Redesigning a minibinder against a bacterial nucleotidyl transferase

A protein surface that mixes oily and charged side chains poses an awkward problem: a binder has to cover the hydrophobic parts without stranding charges away from water. This site, on a bacterial nucleotidyl transferase of the AbiEii/AbiGii toxin family, is such a surface.

The target sequence is: MKHKFSFDIRHIIVPSLIMQHKDIIILYKEIIKSLKGEWLLVGGALLHVLEISDRITLDIDLVPLEEITNKDQLQIMEIAEKNNFPPETINFAAEYFVKKQKNWRKELVILFENKNLKLYRPSKKLFRQLKEQRGTETDLIDIEMFEEKLRTDRV

The starting binder, a four-helix protein of 91 residues, is: MKLLFKSDEDAFAYILEQFQEAFEEVSEEEGKNPLNIESLQKVLKKVADRMKGKMSEEKLEKYLRFIATEAFRFFFGMSAEEIEEFAKKLQ

Backbone model:
Amino acid sequence: MKHKFSFDIRHIIVPSLIMQHKDIIILYKEIIKSLKGEWLLVGGALLHVLEISDRITLDIDLVPLEEITNKDQLQIMEIAEKNNFPPETINFAAEYFVKKQKNWRKELVILFENKNLKLYRPSKKLFRQLKEQRGTETDLIDIEMFEEKLRTDRV
Amino acid sequence: MKLLFKSDEDAFAYILEQFQEAFEEVSEEEGKNPLNIESLQKVLKKVADRMKGKMSEEKLEKYLRFIATEAFRFFFGMSAEEIEEFAKKLQ
């Protein structure tokens, strides 16, 4: 059988794999082990890292605090591929939406830090702003769960 | 086939340039930004045809999957979950 190169956007943009909670944690550990610089984690993967939700999540959304390079994009693709996930599993699609929020840089909270990496999460305010842009039922539920977690976990 | 790129970074930069060029070409042909599934498929097909023989099919597919996902999310503002549900409705 001859292999034919064929592209259908529905085939490309639909993830072929559903990530379990453990898969997200494995990829998170690879990210904090390998990635350098300052980055912001958002979206459903953040909820899994914070142990807030076990809702199905199809990707991991990272936002670079500095200008993204081609090397950064290749590194992210390789982390996903190394762990047998599609190359687009970890992506930067949220960057546009986050960076258009006024004063977004003032609304970052340290999630994880070592000598090579500062990884942030959004504050309560920024998280709500991002979810309310679409305002779906799922987005509103995510807001409630995130805010409840932050209220109960503060010490 | 002769290797045309010294590194993965050079290859990825090149295909990004081809994607941007194809995006502009389709935009001119249609008189509007190609911000719909049919038009984006045309963009991706143009890139795939142009890249034929310039890199392995495996690498080309990998890079195009990544680029298409970023473009689709960037221009349509959809999460991965929304894209999957959208694709299911098209079937």

All structures here are computed rather than measured, as is every verdict on whether a mutation helps or harms binding. Each design is made from, and compared with, the best one so far, called the parent sequence.

The first design, G53E, is predicted to be neutral and is not kept. Position 53 lies in a binder loop, where neither glycine nor glutamate makes lasting contact with the target.

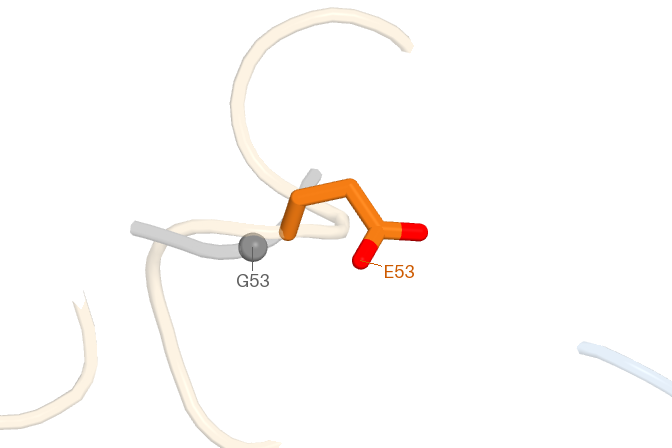
G53E, with no target residue near enough to draw; close-ups show the old side chain in gray, the new in orange and target residues in blue. Dashes in these pictures mark polar contacts in a single prediction; the text goes by what most predictions agree on, which may be fewer bonds.

F72Y, in helix 3, is predicted to be beneficial and enters the parent sequence. Both rings rest against target Ile13, and the added hydroxyl has no evident partner. Elsewhere, binder Glu61 gains contacts with target His11 and Ile12, so the benefit may be indirect.

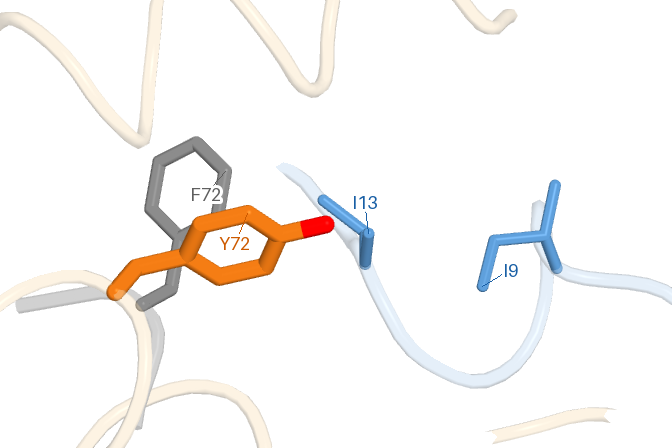
F72Y beside target Ile9 and Ile13.

A13V, in helix 1, gives a poorer predicted binder. Alanine only grazes target Asn70, whereas valine presses against it. The branched side chain may crowd this polar neighbor or suit the helix less well.

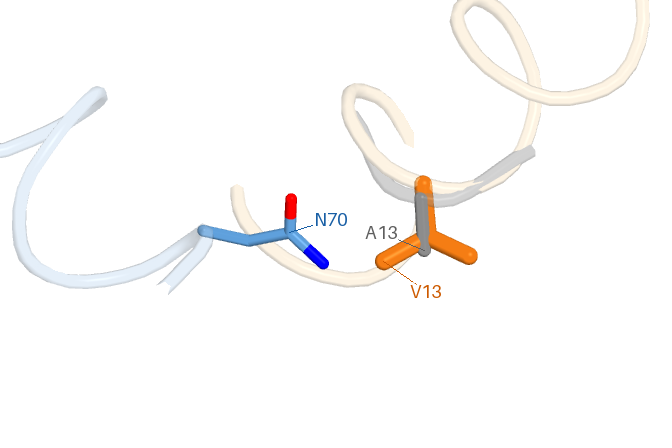
A13V beside target Asn70.

With E70I, the modelled interface improves, and the mutation is kept. The helix 3 glutamate touches target Phe92 and hydrogen bonds to its backbone. Isoleucine gives up that bond and lies against both Phe92 and Ala93. A nonpolar side chain probably costs less to bury on this hydrophobic patch.

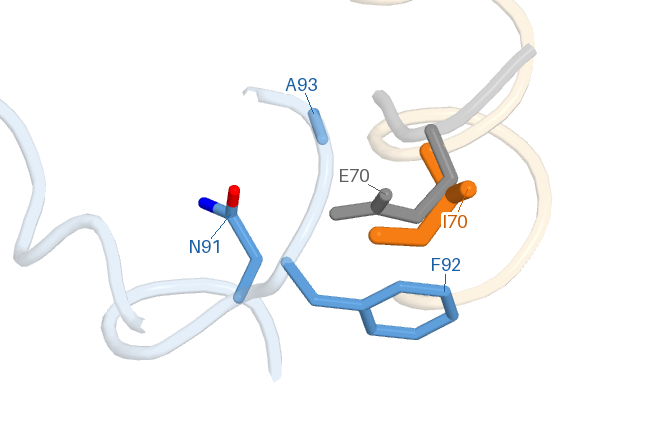
E70I with target Asn91, Phe92 and Ala93.

L44I, in helix 2, has a neutral predicted effect, so leucine stays. Both isomers contact target Phe7 and Ile9, suggesting that this greasy spot accepts either shape.

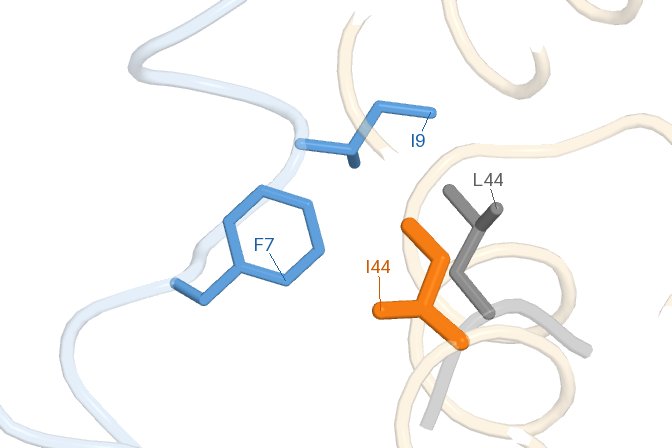
L44I with target Phe7 and Ile9.

L40V, one turn earlier, leaves predicted binding about the same and is set aside. Neither residue engages the target consistently, so shortening the side chain seems to sacrifice little.

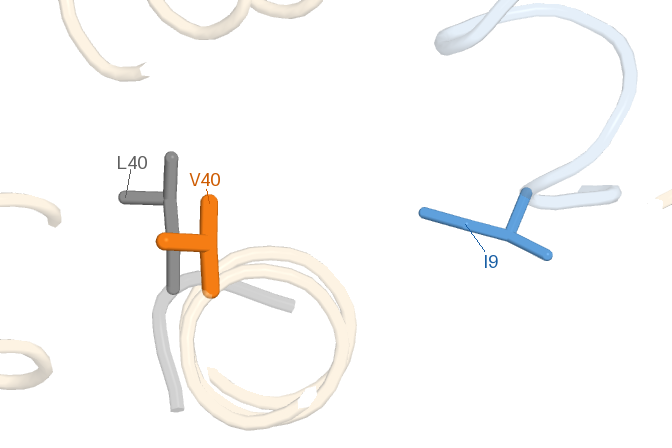
L40V near target Ile9.

The design I37V + Y63E is far less likely to bind, by the model, which finds no reliable placement for it. In the parent sequence, Ile37 in helix 2 has no stable target contact, while Tyr63 in helix 3 covers target Leu74 and Met77. Putting a charge on that nonpolar surface is the likelier cause, though the mutations are not tested separately.

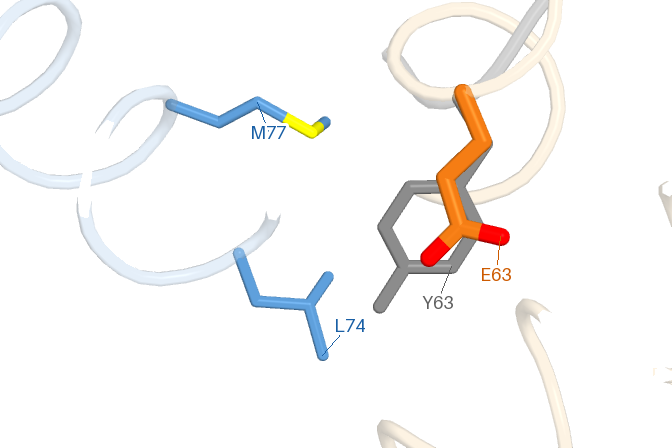
Y63E with target Leu74 and Met77.

F66N is predicted to be strongly deleterious. Binder Phe66, in helix 3, nestles among target Gln73, Ile76, Met77 and Phe92, and with asparagine the model cannot settle on a bound arrangement. A small polar amide presumably cannot replace a ring in this largely hydrophobic hollow.

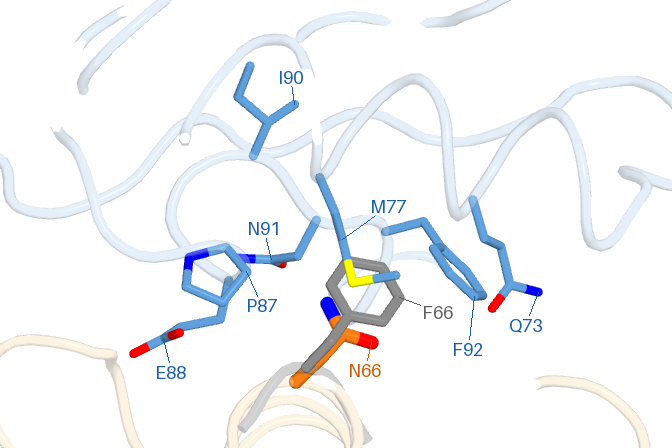
F66N amid target residues including Gln73, Met77 and Phe92.

For E9K + L16I, both in helix 1, the predicted effect is sharply negative. Binder Glu9 lightly brushes target Asn70, Lys71 and Leu74, and lysine no longer reaches Lys71. Isoleucine at position 16 loses leucine's faint contact with target Asn70 and Gln73. Repulsion between the lysines is plausible, but either mutation could contribute.

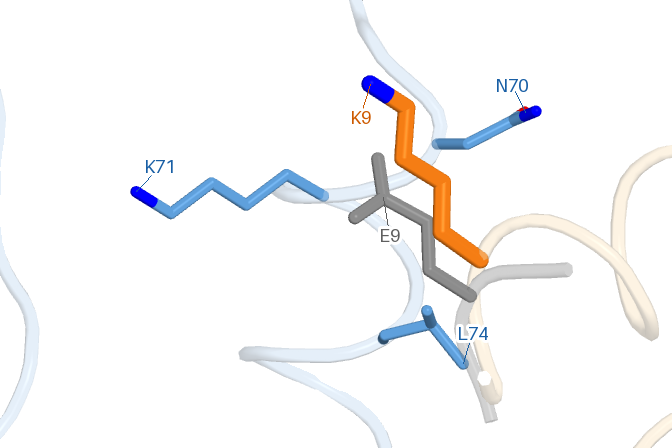
E9K with target Asn70, Lys71 and Leu74.

E9S alone makes a poorer predicted binder. Serine keeps the same glancing contacts, so these do not explain the drop. Both replacements at this position remove a negative charge near target Lys71, hinting at a useful electrostatic attraction.

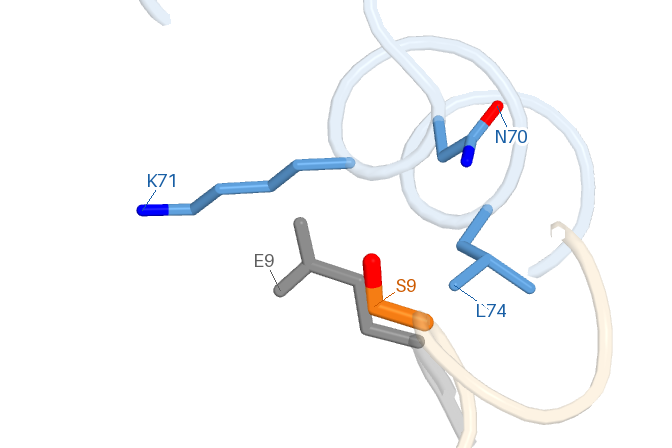
E9S with target Asn70, Lys71 and Leu74.

T69R, in helix 3, improves the modelled interface and joins the parent sequence. Threonine simply touches target Glu88. Arginine keeps that contact, reaches target Asn91 and forms a salt bridge with Asp59. A long cationic side chain appears to suit this acidic region, even though binder Arg73 loses its bridges to target Asp59 and Asp61.

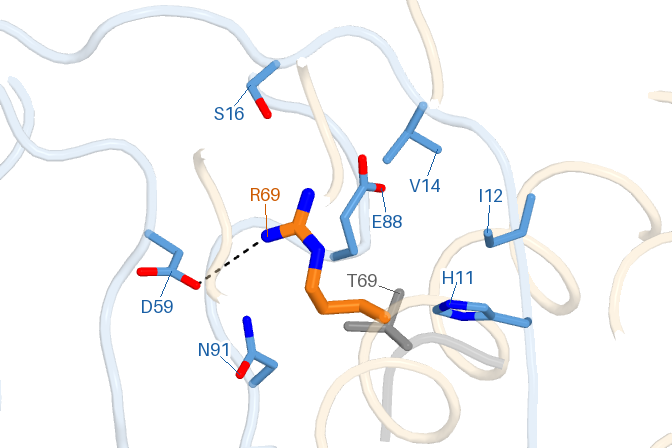
T69R among target residues including Asp59, Glu88 and Asn91.

R73Y, a turn further along, yields a much poorer predicted binder. Tyrosine meets target Ala93, Ala94 and Phe97 just as arginine does, so the contacts offer no explanation. Positive charge near target Asp59 and Asp61 may matter even without a steady salt bridge, or the rigid ring may fit badly.

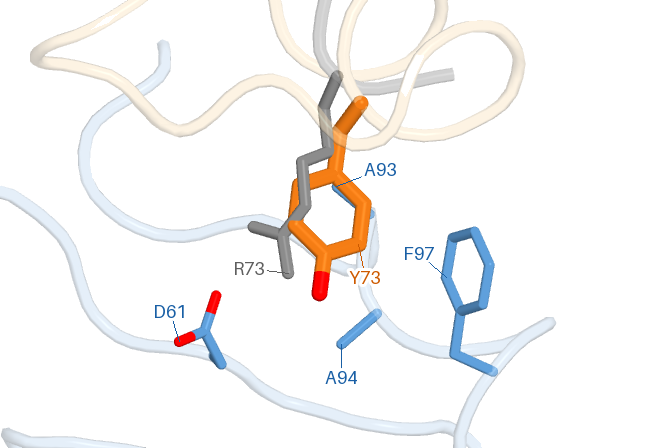
R73Y with target Asp61, Ala93, Ala94 and Phe97.

With R69V + A80N, the modelled interface deteriorates. Valine still touches target Glu88 but loses Asn91 and the bridge to Asp59. Binder Asn80, in helix 4, keeps alanine's contact with target Leu58 and adds a hydrogen bond to Asp59, which also pairs with binder Arg73 again. Losing Arg69 may outweigh these gains, although the asparagine could share the blame.

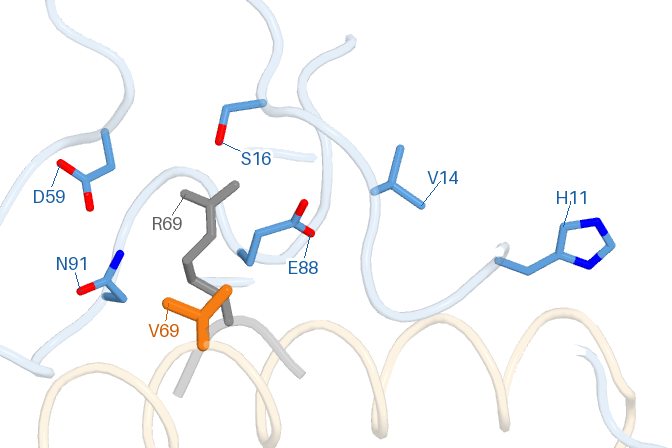
R69V among target residues including Asp59, Glu88 and Asn91.

Q20K, in helix 1, is predicted to be neutral and is not carried forward. Neither side chain holds a target contact. The binder shifts, gaining contacts around target Ile9 and Ile13 and losing others at Leu58, Asn91 and Phe97, perhaps an even trade.

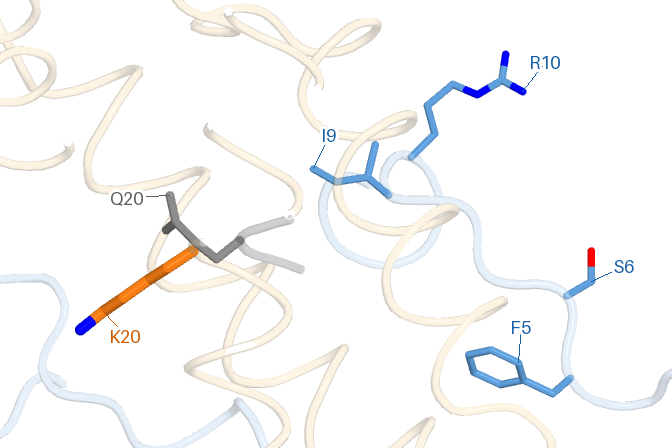
Q20K with target Phe5, Ser6, Ile9 and Arg10.

F12Y + F74V has a positive predicted effect, and both mutations are kept. In helix 1, Tyr12 preserves the ring's contacts with target Asn70, Gln73, Leu74 and Met77 and adds a hydrogen bond to Gln73. In helix 3, the smaller Val74 still meets target Tyr96. Binder Arg73 also regains its bridges to target Asp59 and Asp61, and binder Glu81 pairs with target Arg134. The new hydrogen bond is an appealing explanation, but neither mutation can be credited alone.

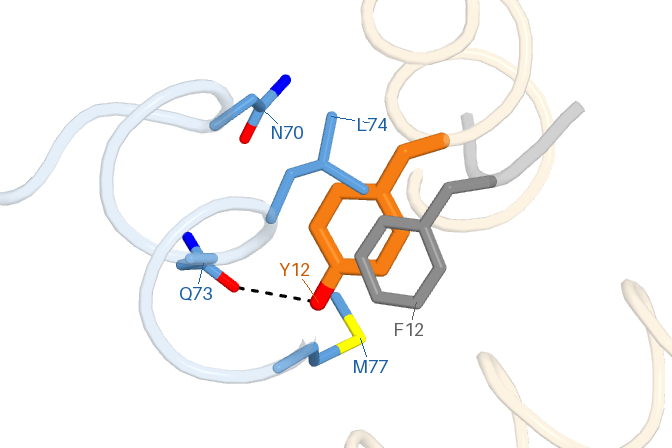
F12Y with target Asn70, Gln73, Leu74 and Met77.

K45E, in helix 2, makes little predicted difference, so lysine remains. Lysine leans on target Phe7 and glutamate on Ile9. Both partners are uncharged, which may be why reversing the charge is tolerated.

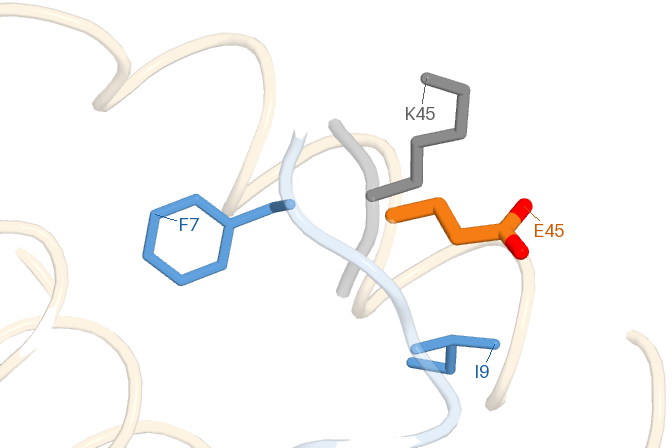
K45E with target Phe7 and Ile9.

K45V + R65P is predicted to be highly deleterious. Valine loses the contact with target Phe7. Binder Arg65 touches target His11, Ile12 and Pro87 and forms a salt bridge with Glu88, whereas proline retains only Ile12. Proline also lacks a backbone amide hydrogen and may distort helix 3, making it the main suspect, though its effect is not isolated.

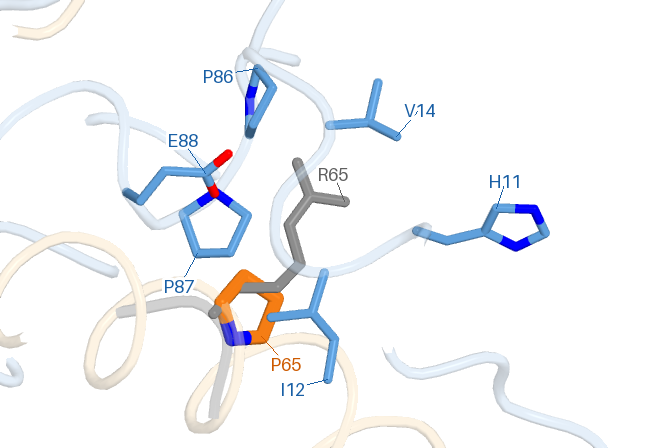
R65P among target residues including His11, Ile12, Pro87 and Glu88.

The best design overall carries F12Y + T69R + E70I + F72Y + F74V. It is a far better predicted binder than the start, with a confidently modelled interface.

Its sequence is: MKLLFKSDEDAYAYILEQFQEAFEEVSEEEGKNPLNIESLQKVLKKVADRMKGKMSEEKLEKYLRFIARIAYRVFFGMSAEEIEEFAKKLQ

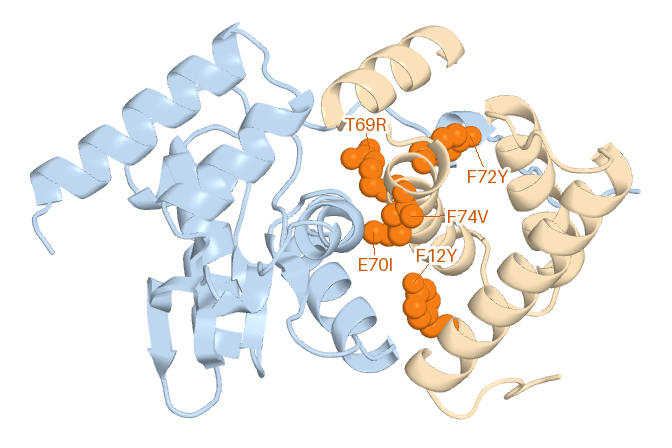
The final complex, with the target in pale blue, the binder in pale orange and side chains that differ from the start as orange spheres.

Against this target, the predictions favor an interface centered on binder helix 3. Aromatic Tyr63 and Phe66 cover the hydrophobic surface formed by target Leu74, Met77 and Phe92, and nonpolar isoleucine is preferred to glutamate at binder position 70. Tyrosine is favored at 72, and also at 12 when combined with valine at 74. Beside this core, the model favors long positive side chains, with binder Arg65, Arg69 and Arg73 facing the acidic patch of target Asp59, Asp61 and Glu88.

On helix 1, the predictions favor keeping glutamate at position 9 and a small alanine at 13. Binder positions 20, 40, 44, 45 and 53 each tolerate the single mutation tried. The changes to avoid, some inferred only from paired mutations, are small polar or charged residues in place of the central aromatics, loss of the interface arginines, lysine opposite target Lys71, and proline within helix 3.